The target is Immunity protein 7 from Lentzea, or possibly one domain of it.

Target sequence: MPEQPSPHRQKHRQMQWSIGVLGDFVWMNLPEARPFLAERIAAEVEEAIDHDRELQPIQPMDTARDVLWYPLIQPALDAEPMDEEWVTRLLRIVREAWELEPPPWEDTRYGLRVYVLENLDVPDYLPIVERLDPALHAVIRNVIGS

Starting minibinder sequence: EDDEFELDFDFDDDDDGSFVPLVFFAPAKDAAEIRKQLKENGGEEIMEIKVKDGVVIFFAEIKGRLVIFVVDDDDDDD

Predicted complex (target, then binder):
């Protein structure tokens, strides 16, 4: 028998949902991140369906860790030879994201600090940041190593 | 309604350029119609991800905005 729509709502449901200010910025400005962000989004959708719950926003910490640091920034820094233009572009994205103005309930700077800036503040990477993006280097010094 | 399927891509809230993804939940039989209407509205499918048996997500872009379609099988067997 053909299924009828849920008694609660129609078969076609439209909703607005948030990937957060950081997620939005990354999606729009860093196309290389899109597959990783899409995987994170898919994981949230699966979790919501499996537990019959509403979609939750993607948190800045998840974006910083799972979309920026591990799949893009760390491999770019570790590459031999290092692609300096690519690294410079990634560092610029981090610096510009640091200046976003999220709503009070989104702690974009905390996510970036913990999962990107602190990871950059090591002997292997910090000299690279100083050379390729001195402004971001200053941010790291001010926030972590003042 | 089953005989008419039409997506509304009118983004009423965006004179300010904010980016908030739209998520649509739709039955699987509508995937081809979704792609057709996407093209008619100047959109492009970016990628598709299998979430689990019977559930697929595809990501699309319309006028610089992310649109997400969660496509589910008909529920004959649940």

Every structure and binding outcome described here is a computational prediction rather than a measurement.

The first trial gives the binder tyrosine in place of Phe24 and proline in place of Val70. These strand residues rest against the target's Gln14 and Val45, respectively. The edited binder is predicted to bind far more loosely. Neither new residue holds a contact, the pose shifts, and a backbone hydrogen bond to the target's Trp17 disappears. Proline suits strands poorly and may be responsible, although the tyrosine could contribute.

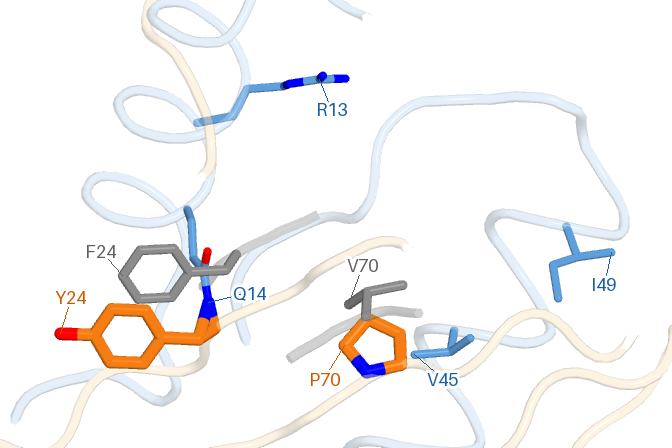
Tyrosine in place of Phe24 and proline in place of Val70 near the target's Gln14 and Val45, with old side chains gray, new ones orange and target residues blue. Here and below, any dashes link polar atoms that lie close in one sampled model; the text follows the consensus of the predictions, so the two can differ.

The starting design remains the parent, the best design so far, and receives glutamate in place of Pro27 and phenylalanine in place of Val70. Pro27 lies against the target's Lys11 and His12, and Val70 against its Val45. The predicted effect is to weaken binding. The binder shifts again: the glutamate only grazes the target's Arg9, and the phenylalanine finds no lasting partner. Both original residues may fit places that longer side chains cannot.

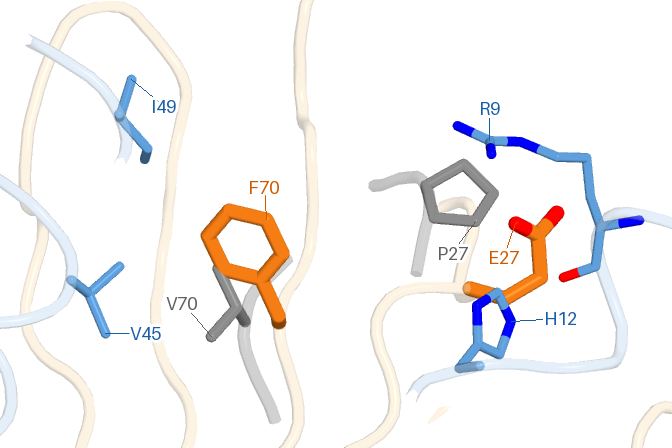
Glutamate in place of Pro27 and phenylalanine in place of Val70 near the target's His12 and Val45, with the old binder laid onto the new pose.

Next come phenylalanine in place of Ile57, which meets the target's helical Ala42 and Val45, and tyrosine in place of Asp75, a loop residue without stable contacts. In the modelled complex, this variant binds far less favorably than the parent. No reliable pose emerges, so it is only conjecture that the ring crowds the helix.

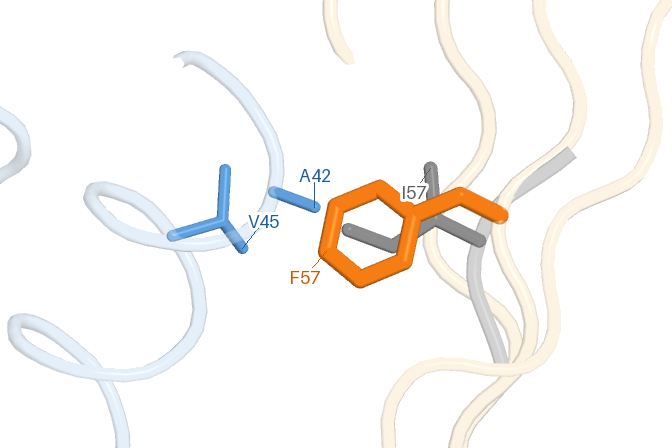
Phenylalanine in place of Ile57, with the target's Ala42 and Val45.

Another trial puts asparagine in place of Lys52, which forms a salt bridge with the target's Asp50, and glycine in place of the free Asp75. There is reason to expect weaker binding. Neither replacement engages the target, and losing the positive charge beside an acidic patch is the likelier cause.

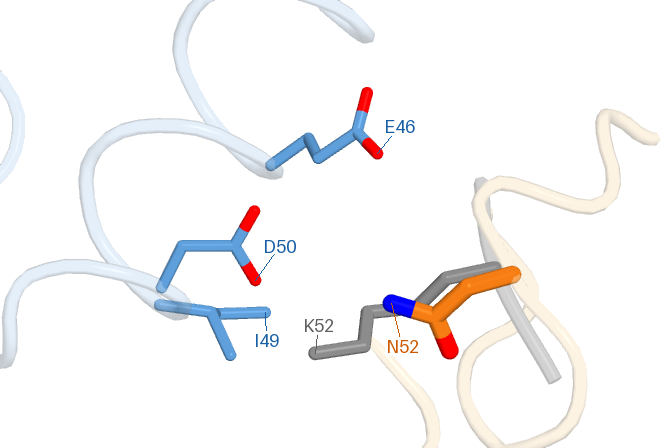
Asparagine in place of Lys52, with the target's Glu46 and Asp50.

Leucine in place of Val51 accompanies phenylalanine in place of Leu66, strand positions that touch the target's Glu46 and Trp27, respectively. This binder is predicted to hold the target more loosely. Yet the leucine adds the target's Val45, and the phenylalanine adds its Ile19 and Ile41. The contacts do not explain the decline.

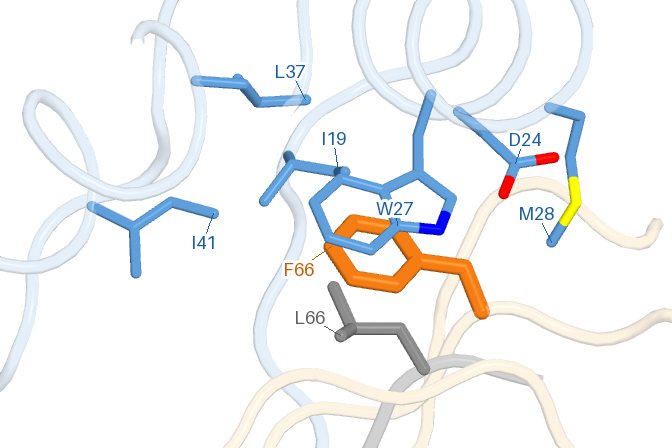
Phenylalanine in place of Leu66, with the target's Ile19, Trp27 and Ile41.

The following trial introduces glycine in place of Phe19, a loop residue lying on the target's Asp24 and Met28, and tryptophan in place of Phe25. Phe25, in the first strand, pairs its backbone with the target's Arg13 and contacts its Met15 and Leu55. Together the edits strengthen computed binding, and the variant becomes the parent. Gly19 forms backbone hydrogen bonds with the target's Ile19 and Gly20, while Trp25 keeps its backbone bond and covers the target's Arg13, Ile49 and Leu55. The binder's Ile46, Met47 and Glu61 also reach the target's Trp27. Glycine's flexibility may extend the strand pairing, and the larger ring may bury more hydrophobic surface, but their contributions cannot be separated.

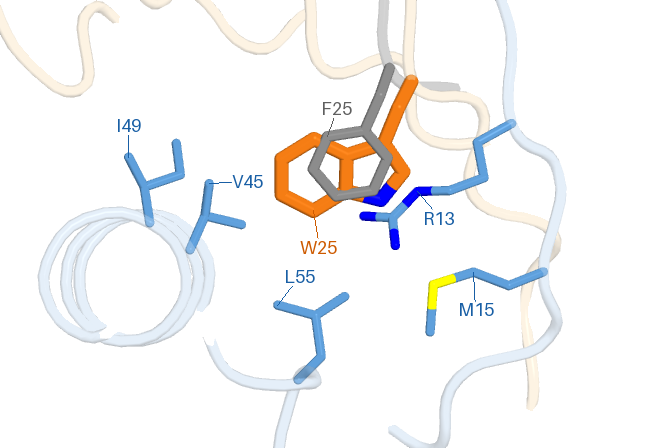
Tryptophan in place of Phe25, with the target's Arg13, Met15, Ile49 and Leu55.

This parent receives glycine in place of Ser18, which brushes the target's Val21 and Asp24, and asparagine in place of Phe24, which rests on its Gln14. In the model, the variant binds less favorably. Asn24 still meets Gln14, but Gly18 makes no lasting contact and the binder's Gly19 loses its bonds to the target's Ile19 and Gly20. Consecutive glycines may leave the loop too mobile, and asparagine is a weak strand former.

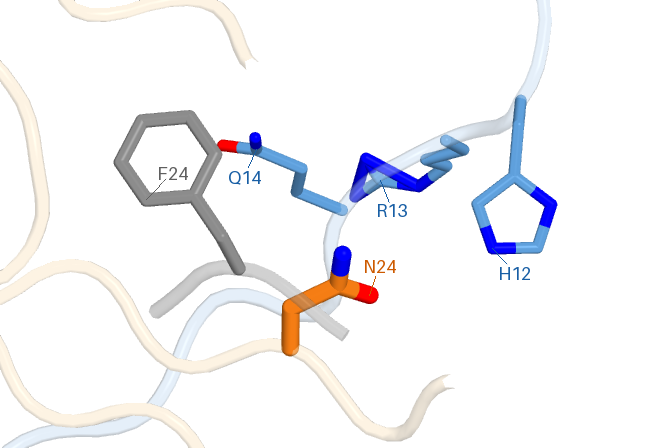
Asparagine in place of Phe24, with the target's His12, Arg13 and Gln14.

Glutamine in place of Trp25 is tested with threonine in place of Asp30. The tryptophan spans the target's Arg13, Ile49 and Leu55, and the helical aspartate hydrogen-bonds to its His12. Binding is expected to be much weaker. The pose moves, Gln25 only skims Leu55, and Thr30 loses His12. A polar side chain probably cannot replace the ring on this largely hydrophobic patch, though the lost hydrogen bond may also matter.

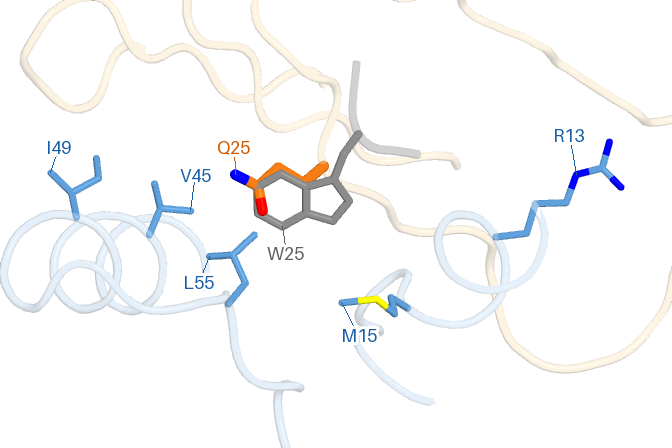
Glutamine in place of Trp25, with the target's Arg13, Ile49 and Leu55.

The next edits are alanine in place of Pro21 and glutamate in place of Asp72. The proline touches the target's Ile19 and bonds to the backbone of its Trp17, while the aspartate has no regular partner. The resulting binder is predicted to bind more tightly, and both edits are carried forward. Ala21 keeps the Trp17 bond, Glu72 grazes the target's Ile49, and the binder's Gly19 gains a hydrogen bond to the target's Asp24. Removing proline's constraint may let the strand and adjoining loop settle, although neither edit is tested alone.

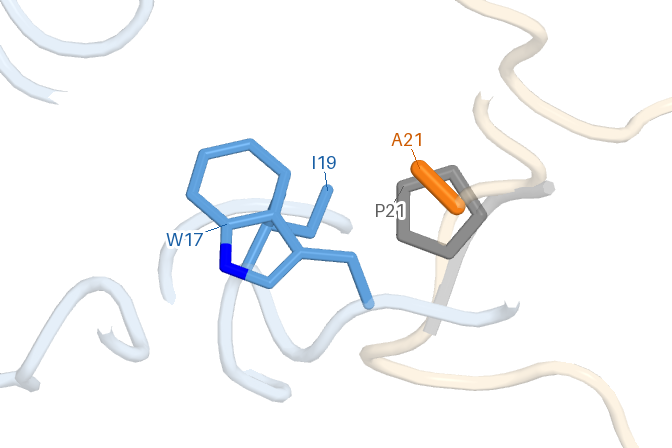
Alanine in place of Pro21, with the target's Trp17 and Ile19.

The new parent takes proline in place of Asp15, a loop residue with no stable contact, and valine in place of Ile57, which sits on the target's Ala42 and Val45. These edits leave predicted binding about as it is, and the parent stays. Pro15 remains unengaged and Val57 keeps only Val45, apparently enough for a small aliphatic residue here.

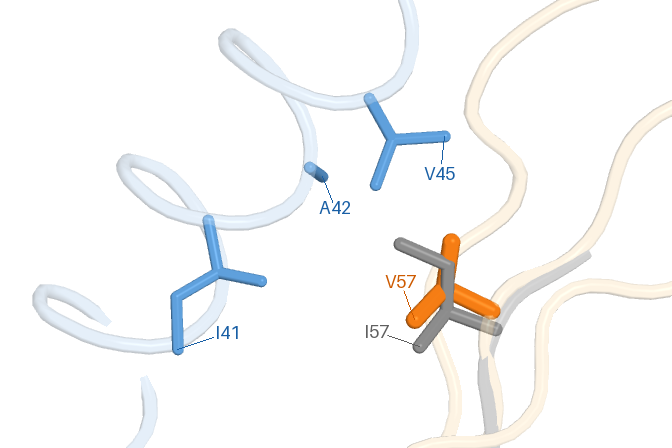
Valine in place of Ile57, with the target's Ala42 and Val45.

Valine in place of Ile49 is paired with aspartate in place of Glu61. The isoleucine lies along the target's Ala38, Glu39 and Ala42, and the glutamate makes a hydrogen bond with its Trp27 and a salt bridge with its Arg34. In the model, the variant binds about as favorably as the parent and is not retained. The valine makes only glancing contacts and the aspartate none that last, suggesting that the original interactions contribute little.

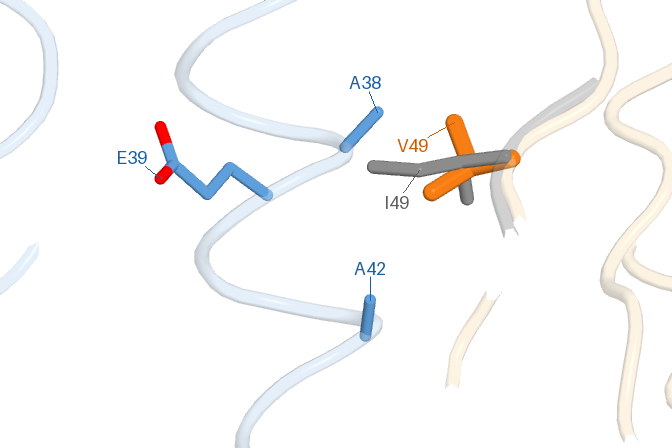
Valine in place of Ile49, with the target's Ala38, Glu39 and Ala42.

Leucine in place of Ile57, again facing the target's Ala42 and Val45, comes with tyrosine in place of the unengaged Asp76. Binding is expected to be neither appreciably stronger nor weaker, so the parent stands. Leu57 adds the target's Ile41, Tyr76 stays free, and the binder's Gly19 loses its bond to the target's Asp24. Position 57 seems to accept several aliphatic shapes.

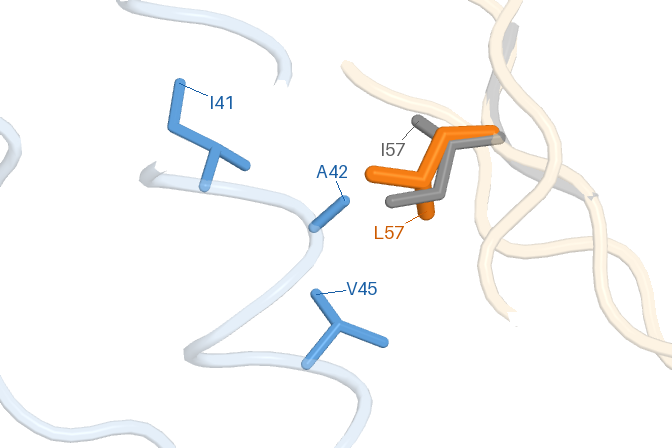
Leucine in place of Ile57, with the target's Ile41, Ala42 and Val45.

A further trial puts alanine in place of Glu61, partner of the target's Trp27 and Arg34, and glutamine in place of Ile68, which contacts its Trp17 and Ile41. This binder is predicted to bind more loosely. Ala61 scarcely reaches its partners, while Gln68 keeps both neighbors. Since losing the contacts of Glu61 was tolerated earlier, the likelier cost is a polar amide among hydrophobic side chains.

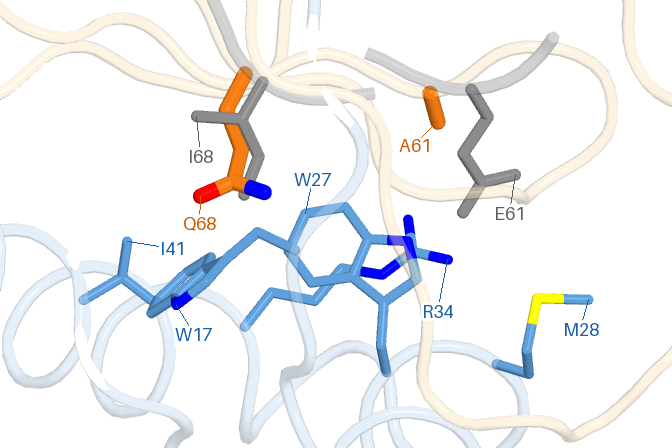
Glutamine in place of Ile68 and alanine in place of Glu61, with the target's Trp17, Trp27, Arg34 and Ile41.

Proline in place of Trp25 is combined with methionine in place of Arg65. In this parent the tryptophan bonds to the target's Arg13 and also covers its Val45, Ile49 and Leu55, whereas the arginine just reaches its Met28. The computed effect is to weaken binding greatly. Neither new residue keeps a contact. Proline lacks both the broad ring and a backbone amide hydrogen, so it probably undoes packing and strand pairing together.

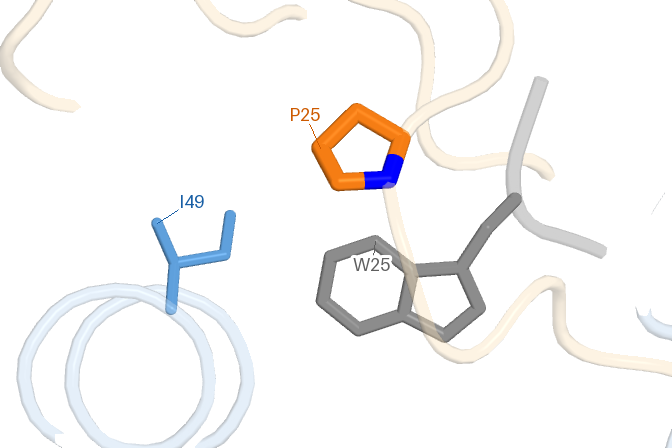
Proline in place of Trp25 near the target's Ile49, with the old binder laid onto the new pose.

Next are arginine in place of Lys52, which pairs with the target's Asp50, and isoleucine in place of Arg65, at the edge of its Met28. The modelled variant binds about as favorably as the parent, which is kept. Arg52 forms salt bridges with the target's Glu46 and Asp50, and Ile65 only brushes Met28. Either positive residue appears sufficient at position 52.

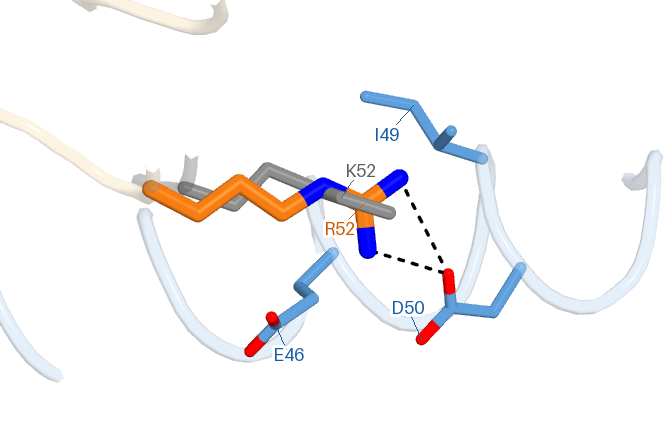
Arginine in place of Lys52, with the target's Glu46 and Asp50.

Serine in place of Leu22 accompanies valine in place of Phe59. The leucine lightly touches the target's Gln14, Met15 and Gln16, and the phenylalanine fits among its Trp27, Ala38 and Ile41. There is reason to expect much weaker binding. Ser22 remains peripheral, Val59 retains only Trp27, and the binder's Ile49 loses part of its hold on the target's helix. Valine probably leaves a cavity, although serine could also destabilize the first strand.

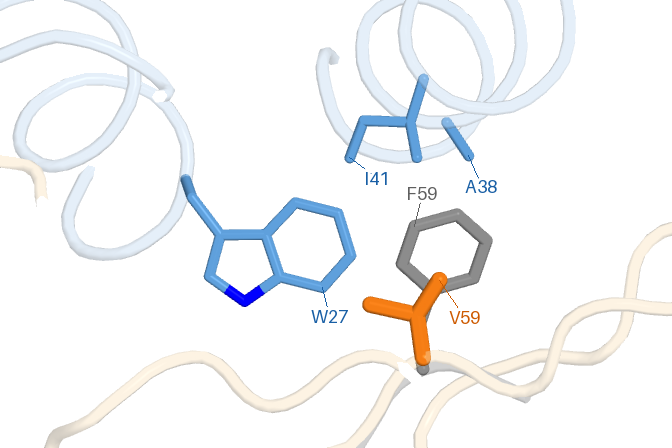
Valine in place of Phe59, with the target's Trp27, Ala38 and Ile41.

The parent also receives leucine in place of Gly19, which hydrogen-bonds to the target's Ile19, Gly20 and Asp24, and alanine in place of Val23, which pairs with its Met15 and touches its Trp17 and Leu55. The variant is predicted to bind more loosely. Leu19 leans on Asp24 without the hydrogen bonds, much as the original phenylalanine did, and Ala23 no longer reaches Leu55. Either loss could account for the result.

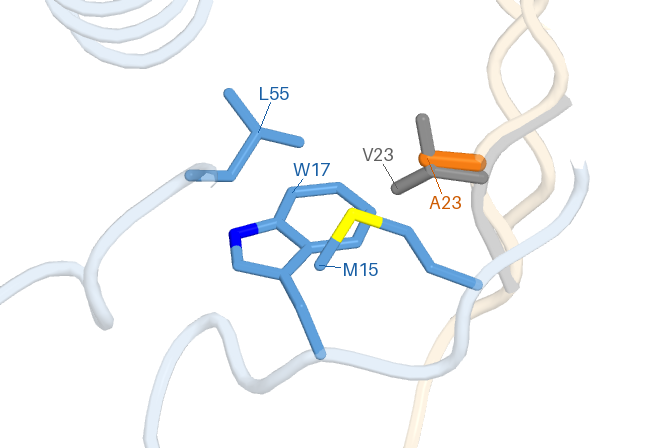
Alanine in place of Val23, with the target's Met15, Trp17 and Leu55.

The best design overall carries glycine in place of Phe19, alanine in place of Pro21, tryptophan in place of Phe25 and glutamate in place of Asp72. It is predicted to bind far better than the starting design, with a confidently modelled interface.

Final sequence: EDDEFELDFDFDDDDDGSGVALVFWAPAKDAAEIRKQLKENGGEEIMEIKVKDGVVIFFAEIKGRLVIFVVEDDDDDD

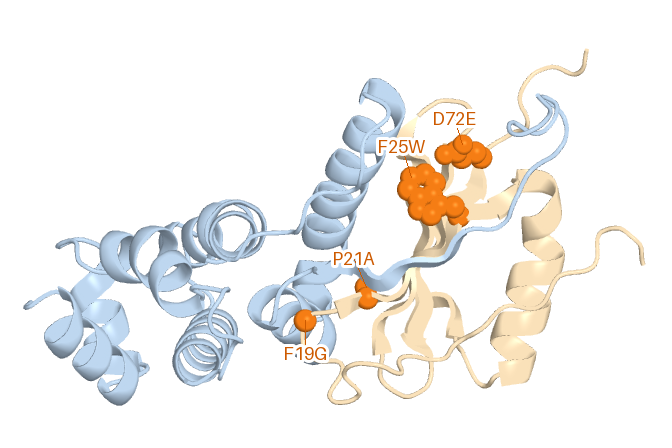
The final complex, with the target pale blue, the binder pale orange and side chains that differ from the start as orange spheres.

The predictions favor a binder that pairs its backbone with the target from Arg13 to Gly20 and lays a hydrophobic sheet against the neighboring helices. Along the binder's pairing segment, they favor glycine at 19, alanine at 21, valine at 23 and tryptophan at 25, whose ring covers the target's Val45, Ile49 and Leu55. Across the sheet, they favor phenylalanine at 59 beside the target's Trp27, aliphatic residues at 57, 66, 68 and 70, and a positive charge at 52 facing the target's Asp50. Binder positions 49 and 61 tolerate shortening, and 65 tolerates isoleucine. Because the edits come in pairs, each preference is an inference. The changes to avoid appear to be proline at 25 or 70, polar residues at 25 or 68, a bulky residue at 19, a small one at 59, and aromatic rings at 57, 66 or 70.